The target was a MerR HTH family regulatory protein from Sphingobacterium.

Target sequence: MNEHANFGRGKLPPGGEFLWRIIHAEIGKMRTDVTRLLDAWGLQVKTPEPVLRDNNYVMGRIGVSDRTVRRFIQKGELKIHETINKMNYYLDEDVESLRRRYRGN

Starting nanobody, numbered sequentially along the chain: DVQLVESGGGLVQAGGSLGLSCAASGTIYSRNYMGWYRQAPGKQREMVATSASTGTTYYADSAKGRFTISRDNAKNTVYLQMNSLKPEDTAVYYCNYDVIDGSGDLTDYWGQGTQVTVSS

Structure prediction before any mutation:
């Protein structure tokens, strides 16, 4: 669902470049300059894949039981990012936000 | 056990303001987390704002910049000031009181809710 930190539009930065290259194919050979500028700017840098954490990580990071993790989900305080093999995974930054709320920093 | 009484709900025009309060009584824990959740018809309950007894506050994105949570620890009361209200804020607002014990188990208490209706 989320793949577009930088694009959807008129900036040539970083990672969604496949569709833009199709558009640029019709410009012919003169577009070499644009590709070099993107490289020089590091604008092909994709947003790193998000760090995912499992239930055990959440329990240890926040100091809560598995029942409490499920309660956080039911209360809408923690969102399941994806489920793989019946295991729930969460974005690391969501886990850190929840930790700050309940434990402080 | 903890009992919670909400007040302050009502009908208000879009763009208006409304203040909610919630008083906790009974067995009061020194470390606790009070907050406001809301539920619109046909939707799941969602967090609006929380306030730890230690002072930390947290807001849902939909509330940031418009709502302010505060608490009075001496009265065991939490308040929600809602400004710039929109029809989308129409919901039953519930007060919540959470305690997490040494084993990491949550015990939560809920009020009966107070209706907030924002007309356009």
């Amino acid at each position: 669902m989320n793949e577009h930190a930088n694009f959807g539009r008129g900036k040539l930065p970083p990672g969604g470049e496949f569709l833009w290259r199709i558009i640029h194919a019709e410009i012919g050979k003169m577009r070499t300059d644009v590709t070099r500028l993107l490289d020089a700017w590091g604008l092909q840098v994709k947003t790193p894949e998000p760090v995912l954490r499992d239930n055990n990580y959440v329990m240890g990071r926040i100091g809560v039981s598995d029942r409490t993790v499920r309660r956080f989900i039911q209360k809408g305080e923690l969102k399941i990012h994806e489920t793989i093999n019946k295991m729930n995974y969460y974005l690391d930054e969501d886990v850190e936000s929840l930790r700050r709320r309940y434990r402080g920093n | 056990d903890v009992q919670l009484v909400e007040s302050g709900g009502g009908l208000v025009q879009a763009g208006g303001s409304l203040g909610l309060s919630c008083a906790a009584s009974g067995t009061i824990y020194s470390r606790n987390y009070m907050g406001w959740y809301r539920q619109a018809p046909g939707k799941q309950r969602e967090m609006v704002a929380t306030s730890a007894s230690t002072g930390t506050t947290y807001y849902a994105d939909s509330a940031k910049g418009r709502f302010t949570i505060s608490r009075d620890n001496a009265k065991n009361t939490v308040y929600l000031q809602m400004n710039s209200l929109k029809p989308e804020d129409t919901a039953v607002y519930y007060c919540n009181y959470d305690v997490i014990d040494g084993s990491g188990d949550l015990t939560d208490y809920w009020g009966q809710g107070t209706q907030v209706t924002v007309s356009s």

All structures and outcomes described here were predicted, not measured, and real binding may differ.

The first candidate changed the binder's Thr50 to Val in CDR2 and Gly104 to Lys in CDR3. Thr50 had grazed target Arg101, while the Gly104 backbone had hydrogen-bonded to target Ser65 and Thr68. The candidate ranked worse than the starting design, which remained the parent sequence. No reliable binding pose emerged; a long, positive lysine may have been a poor match for this arginine-rich surface.

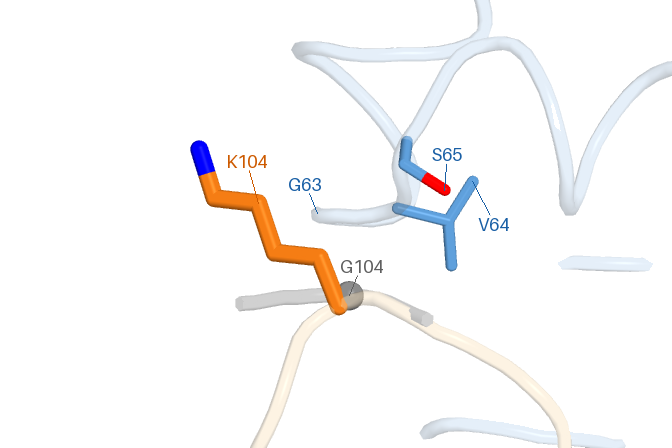
Binder Gly104 to Lys is shown beside target Gly63, Val64 and Ser65, with the old side chain in gray, the new one in orange and target residues in blue. Dashes in these pictures mark polar contacts in a single prediction; the text goes by what most predictions agree on, which may be fewer bonds.

Thr54 to Leu and Thr56 to Pro replaced two CDR2 residues that had made no consistent contact with the target. This candidate ranked higher and became the parent sequence. Pro56 packed against target Arg101, and Leu54 brushed it. The pose shifted, so that binder Arg31 hydrogen-bonded to the backbone of target Arg101 and Tyr102, and binder Tyr33 moved from target Tyr102 to Lys75. Nonpolar contact along the arginine side chain plausibly contributed to the gain.

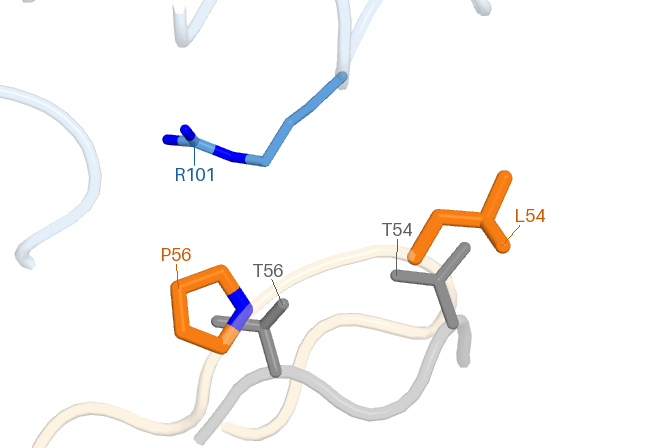
Thr56 to Pro and Thr54 to Leu are shown near target Arg101, with the old binder overlaid on the new pose.

The next candidate combined Leu54 to Val with Asp98 to Gln. Leu54 had only skimmed target Arg101, whereas Asp98, in CDR3, had formed salt bridges with target Arg71 and Lys75. The pair ranked far lower, and the binder could not be placed with confidence. Removing the negative charge that paired with those basic residues seemed the likelier cause.

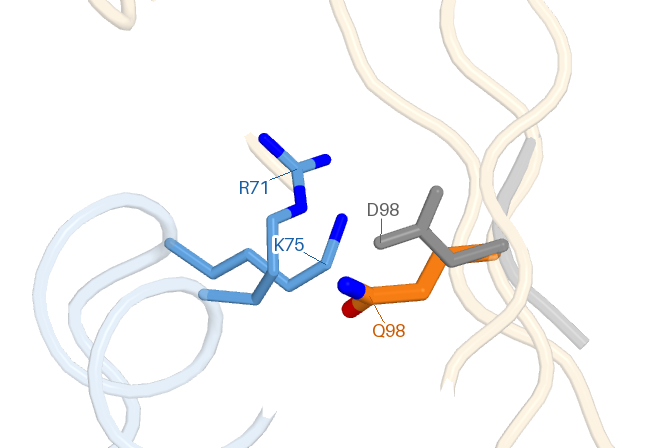
Asp98 to Gln is overlaid on the earlier pose beside target Arg71 and Lys75.

Tyr58 to Phe in CDR2 was paired with Asp105 to Asn in CDR3. Tyr58 had rested against target Gly76 and Glu77 and hydrogen-bonded to Glu77 and Arg101. Asp105 had contacted target Val64 and hydrogen-bonded to Ser65 and Thr68. The result ranked far worse and had no dependable pose. Both mutations roughly preserved shape, which pointed to the loss of the hydroxyl, the charge or both.

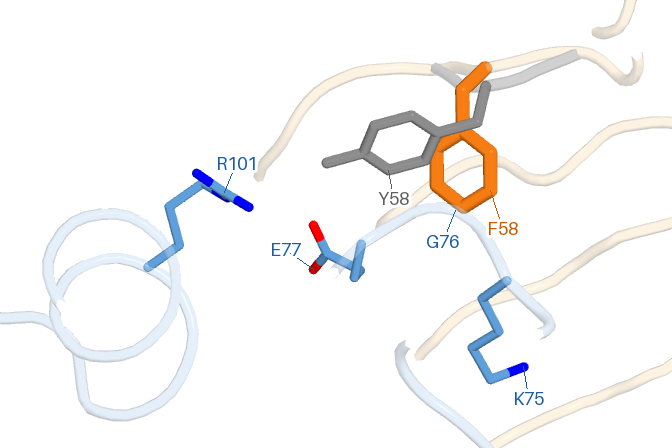
Tyr58 to Phe is overlaid on the earlier pose among target Lys75, Gly76, Glu77 and Arg101.

Within CDR3, Asp98 to Asn and Ile100 to Phe altered the partner of target Arg71 and Lys75 and a residue lying against target Tyr102. This candidate ranked far below the parent sequence, with its placement unresolved. Asparagine matches aspartate in size but cannot form salt bridges, and the larger phenylalanine may also have crowded the interface.

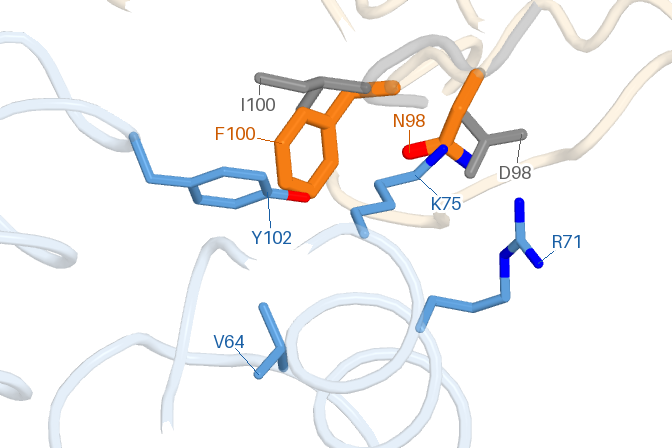
Asp98 to Asn and Ile100 to Phe are overlaid on the earlier pose with target Val64, Arg71, Lys75 and Tyr102.

Another candidate carried Tyr33 to Lys in CDR1 and Leu54 to Tyr. Tyr33 had packed against target Lys75 and Glu77, hydrogen-bonding to the latter, and Leu54 had lightly touched target Arg101. It ranked far lower. No trustworthy pose was available to explain this, although repulsion between the new lysine and target Lys75 was one possibility.

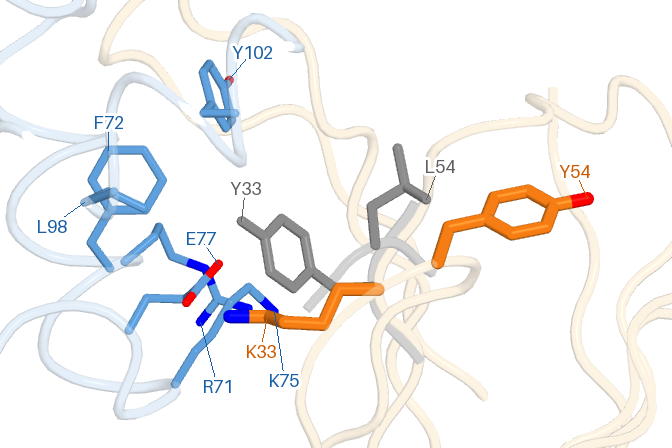
Tyr33 to Lys and Leu54 to Tyr are overlaid on the earlier pose near target Phe72, Lys75, Glu77 and Tyr102.

Two CDR1 mutations followed, Arg31 to Gly and Tyr33 to Phe. Arg31 had hydrogen-bonded to the backbone of target Arg101 and Tyr102, and Tyr33 to target Glu77. The candidate ranked far worse. It adopted a different pose, with Phe33 against target Tyr102 and Gly31 making no lasting contact. The lost arginine contacts may have mattered, but the rearrangement obscured each mutation's share.

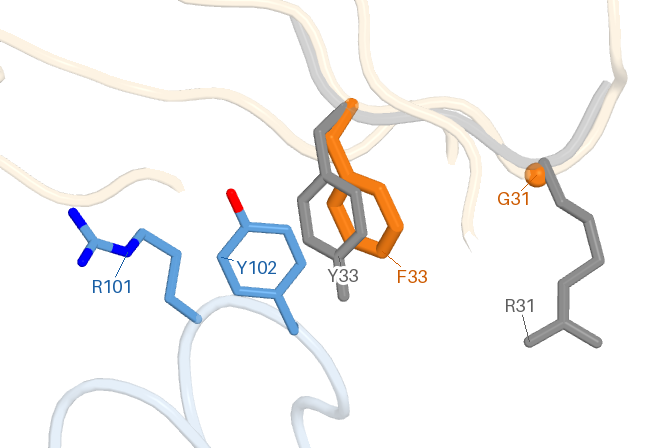
Tyr33 to Phe and Arg31 to Gly appear with target Arg101 and Tyr102, the old binder overlaid on the new pose.

Asp98 to Glu lengthened the side chain that paired with target Arg71 and Lys75, while Gly104 to Ser changed a residue whose backbone had hydrogen-bonded to target Tyr102. Together they ranked far lower and gave no credible pose. Since glutamate retained the charge, the reach of the acid may have mattered too, though the serine could not be ruled out.

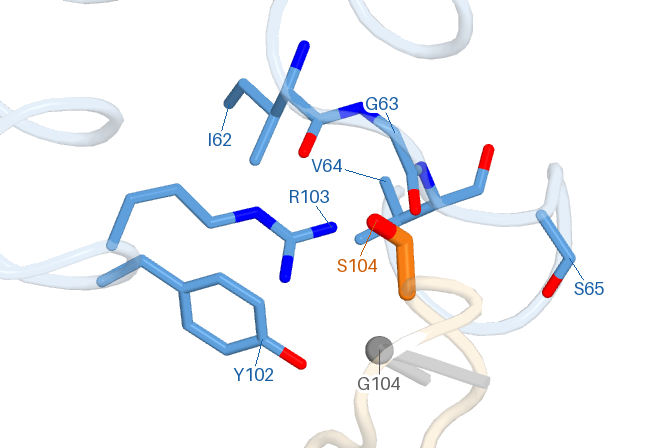
Gly104 to Ser is overlaid on the earlier pose near target Gly63, Val64, Ser65 and Tyr102.

Tyr33 to Thr was then combined with Gly104 to Asn. Tyr33 had engaged target Lys75 and Glu77, and the Gly104 backbone had bonded to target Tyr102. The candidate ranked better, and both mutations were carried forward. In a shifted pose, Thr33 packed against target Tyr102. Asn104 lay against target Gly63 and Val64, and its backbone hydrogen-bonded to Ser65 and Thr68, as glycine's had at the start. The binder's framework Tyr37 also regained contact with target Lys75 and Glu77. A smaller, uncharged residue at position 33 may have allowed this seating.

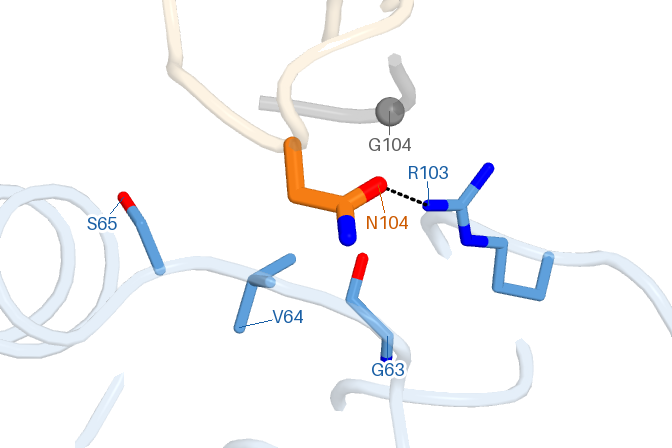
Gly104 to Asn is shown with target Gly63, Val64, Ser65 and Arg103.

On this new parent sequence, Ser103 to Gln and Thr107 to Leu replaced CDR3 residues in marginal contact with target Ser65 and Arg71, respectively. The candidate ranked far lower. Neither new residue held a contact with the target, and the loss of such light touches did not explain so large a drop.

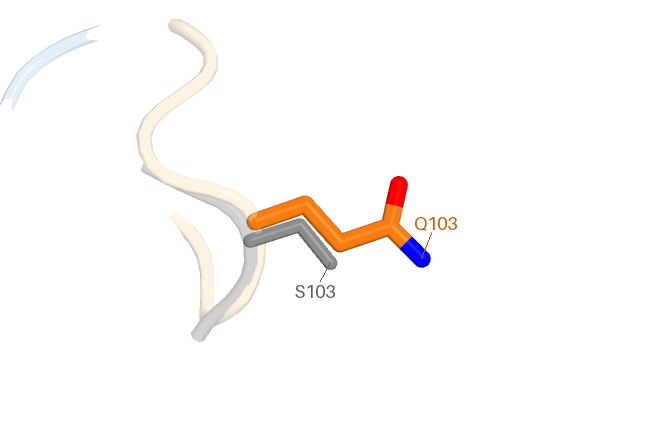
Ser103 to Gln is shown with the old binder overlaid on the new pose and no target residue near enough to draw.

Arg31 to Ser came next, together with Leu106 to Lys in CDR3. Arg31 had lain against target Arg103 and bonded to its backbone. Leu106 had packed against target Thr68 and Arg71 while hydrogen-bonding to both through its own backbone. This pair ranked far worse, leaving the pose uncertain. Lysine would have put a positive charge beside target Arg71 in place of a hydrophobic contact, a probable penalty.

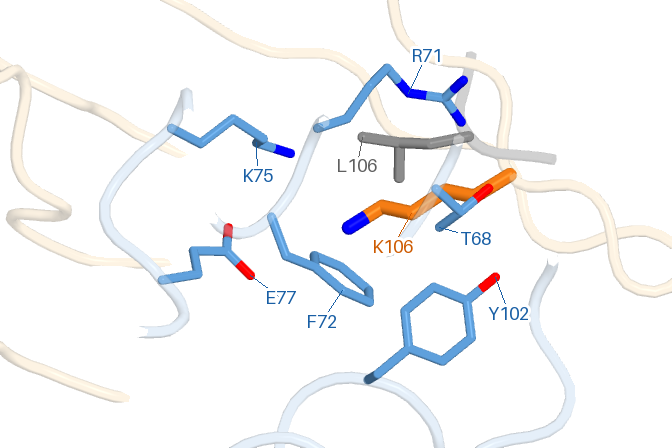
Leu106 to Lys is shown among target Thr68, Arg71, Phe72 and Lys75.

Arg31 to Gly and Tyr58 to Ile changed residues that had rested on target Arg103 and Arg101, respectively. The resulting sequence ranked far below its parent. Ile58 still reached target Arg101, but Gly31 made no stable contact. Binder Asn104 lost backbone hydrogen bonds to target Ser65 and Thr68, and binder Pro56 left target Arg100. New contacts, including a hydrogen bond from binder Thr50 to target Arg101, apparently did not compensate.

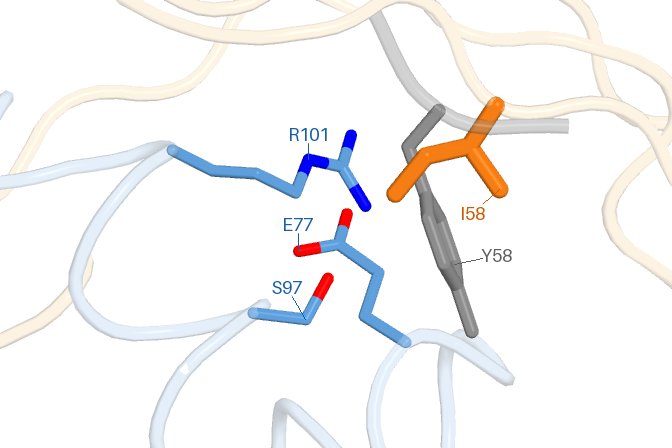
Tyr58 to Ile is shown beside target Glu77, Ser97 and Arg101.

The following candidate introduced Ala52 to Ser in CDR2 and the reversion Asn104 to Gly. Ala52 had packed against target Arg101, and Asn104 had contacted target Gly63, Val64, Ser65 and Thr68. It ranked higher and took over as the parent sequence. Ser52 kept the packing and added a hydrogen bond to the backbone of target Arg101, while binder Leu54 settled against target Tyr102 and Arg103. Gly104 preserved the backbone bonds to target Ser65 and Thr68, so these did not require asparagine. The added hydrogen bond was a plausible source of the gain, although the serine was not tested alone.

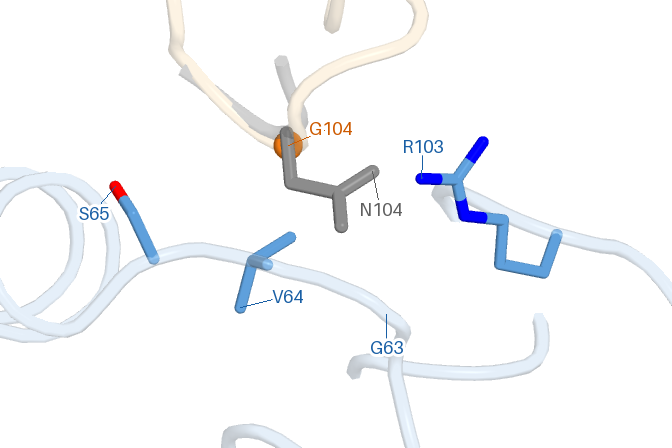
Asn104 to Gly is shown with target Gly63, Val64, Ser65 and Arg103.

Asp98 to Glu was next paired with Leu106 to Arg. In the parent sequence, Asp98 formed a salt bridge with target Lys75, hydrogen-bonded to Tyr102 and sat near the like-charged Glu77. Leu106 packed against target Thr68 and Phe72. The candidate ranked far worse and yielded no reliable complex. A longer acid may have fitted poorly among these neighbors, and arginine probably suited the hydrophobic contact less well than leucine.

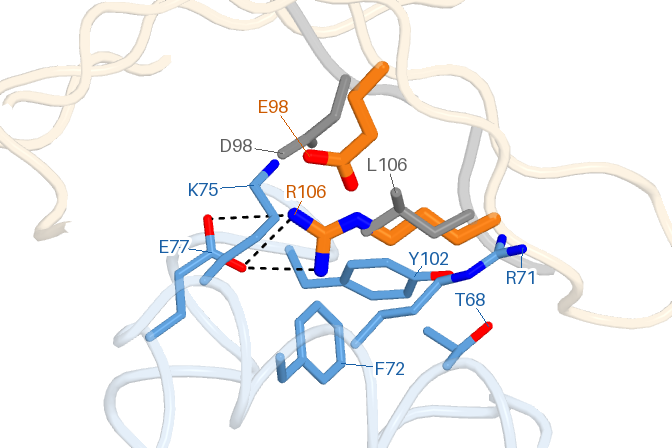
Leu106 to Arg and Asp98 to Glu appear with target Thr68, Arg71, Phe72, Lys75, Glu77 and Tyr102.

Pro56 to Lys and Leu106 to Pro were tested together. Pro56 had lain against target Arg100 and Arg101, and Leu106, besides packing, had made backbone hydrogen bonds to target Thr68 and Arg71. The combination ranked far lower, with no well-defined pose. Lysine could have been repelled by the arginines, while proline lacks an amide hydrogen and could have distorted CDR3.

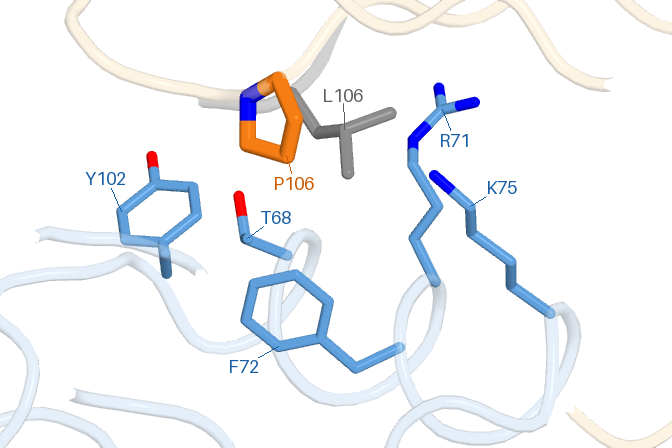
Leu106 to Pro is shown near target Thr68, Arg71, Phe72 and Lys75.

Pro56 to Trp was accompanied by Asn96 to Ser in CDR3. Pro56 had contacted target Arg100 and Arg101, and Asn96 had hydrogen-bonded to target Lys75. This candidate ranked worse. Trp56 retained the packing and added a hydrogen bond to the backbone of target Arg100, but Ser96 no longer reached the target, and binder Leu54 and Met47 lost contact with target Tyr102 and Gly76, respectively. These losses may have outweighed the gains.

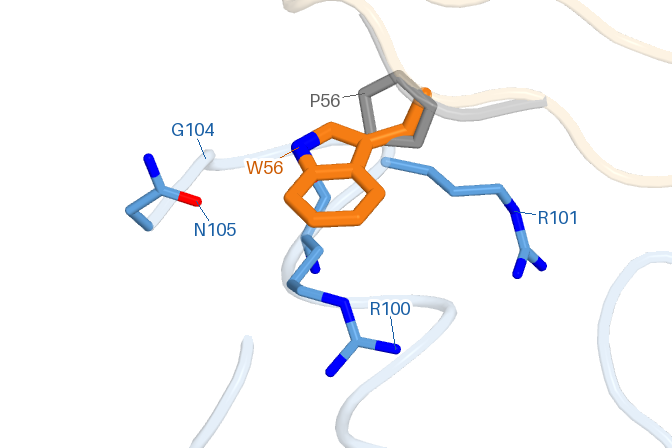
Pro56 to Trp is shown beside the target's Arg100, Arg101, Gly104 and Asn105.

Ser52 to Gly and Asp98 to Glu altered the residue bonded to the backbone of target Arg101 and the one engaging target Lys75 and Tyr102. The candidate ranked far lower and could not be positioned reliably. Glutamate had now fared badly alongside three different mutations, strengthening the inference that position 98 favored the shorter acid, though losing the serine hydroxyl may have added to the cost.

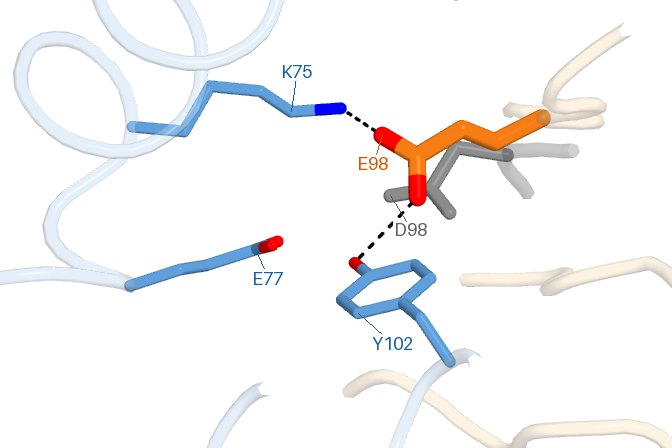
Asp98 to Glu is shown among target Lys75, Glu77 and Tyr102.

Arg31 to Phe was combined with Asp105 to Asn. Arg31 had sat close to the similarly charged target Arg103, and Asp105 had hydrogen-bonded to target Ser65. The pair ranked lower than the parent sequence. Phe31 made no persistent contact and Asn105 kept the hydrogen bond, so the contacts offered no clear explanation.

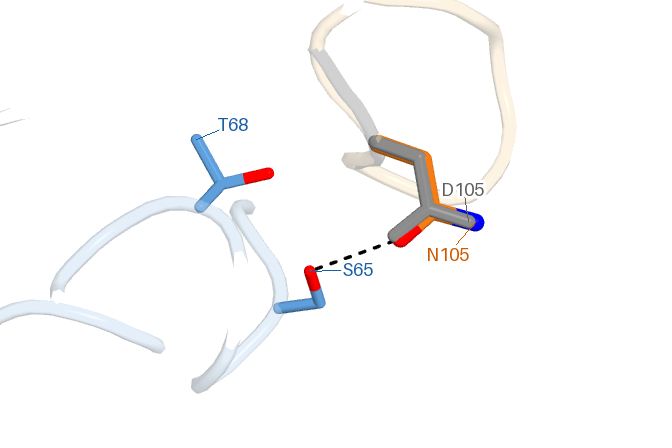
Asp105 to Asn is shown beside target Ser65 and Thr68.

Asp101 to Tyr and Asp105 to Gly replaced two acidic CDR3 residues. Asp101 had no regular partner on the target, whereas Asp105 had bonded to target Ser65. This candidate ranked far worse, and its pose was unresolved. Reduced negative charge opposite a basic surface, or a change in loop shape, could have been responsible.

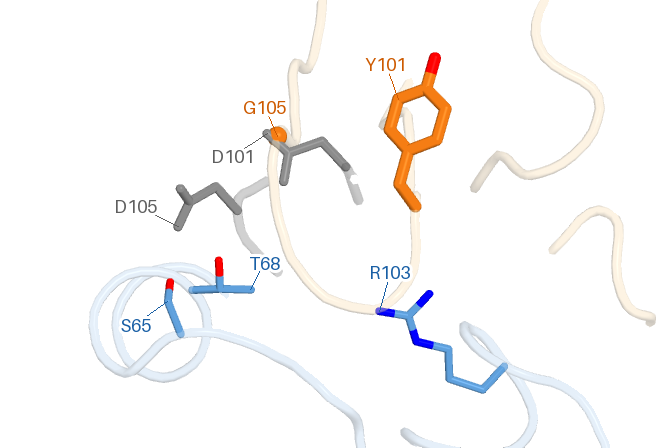
Asp105 to Gly and Asp101 to Tyr are overlaid on the earlier pose with target Ser65, Thr68 and Arg103.

The best design overall was the parent sequence established by Ala52 to Ser and Asn104 to Gly. It differed from the start by Tyr33 to Thr, Ala52 to Ser, Thr54 to Leu and Thr56 to Pro. It ranked far higher than the starting design, and its interface was predicted with confidence.

Final sequence: DVQLVESGGGLVQAGGSLGLSCAASGTIYSRNTMGWYRQAPGKQREMVATSSSLGPTYYADSAKGRFTISRDNAKNTVYLQMNSLKPEDTAVYYCNYDVIDGSGDLTDYWGQGTQVTVSS

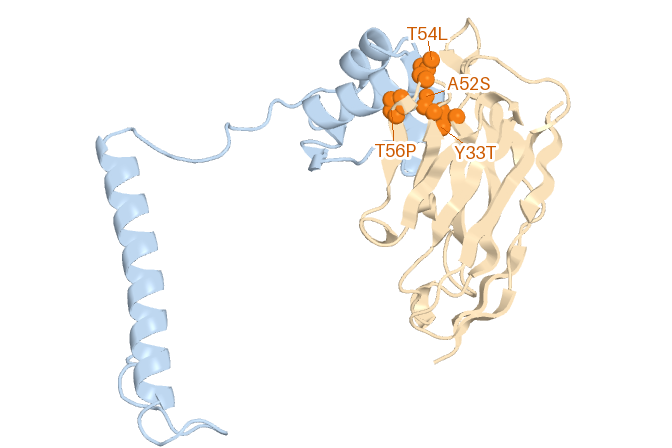
The final complex is shown with the target in pale blue, the binder in pale orange and the side chains that differ from the start as orange spheres.

Because mutations were always made in pairs, preferences at single positions remained inferences. The predictions favored a binder that met target Arg71 and Lys75 with acidic and polar side chains: Asp98 most clearly, supported by Asp108 and Asn96. Hydrophobic Ile100 and Leu106 covered target Phe72, with Ile100 and the small Thr33 against target Tyr102. The binder backbone at positions 104 and 106 hydrogen-bonded to target Ser65, Thr68 and Arg71, with glycine or asparagine accepted at 104 and aspartate preferred at 105. Along target Arg100 to Arg103, the favored CDR2 offered a small hydroxyl at 52, nonpolar leucine and proline at 54 and 56, and tyrosine at 58. Framework Tyr37, Met47 and Asp61 completed the interface at target Lys75, Gly76 and Lys79.

The predictions disfavored candidates that neutralized or lengthened binder Asp98, placed lysine at 33, 56 or 104, or put a positive residue or proline at 106. They also favored keeping binder Arg31, Tyr58 and Asp105, since every candidate that replaced one of them ranked lower, even where the contacts did not reveal why.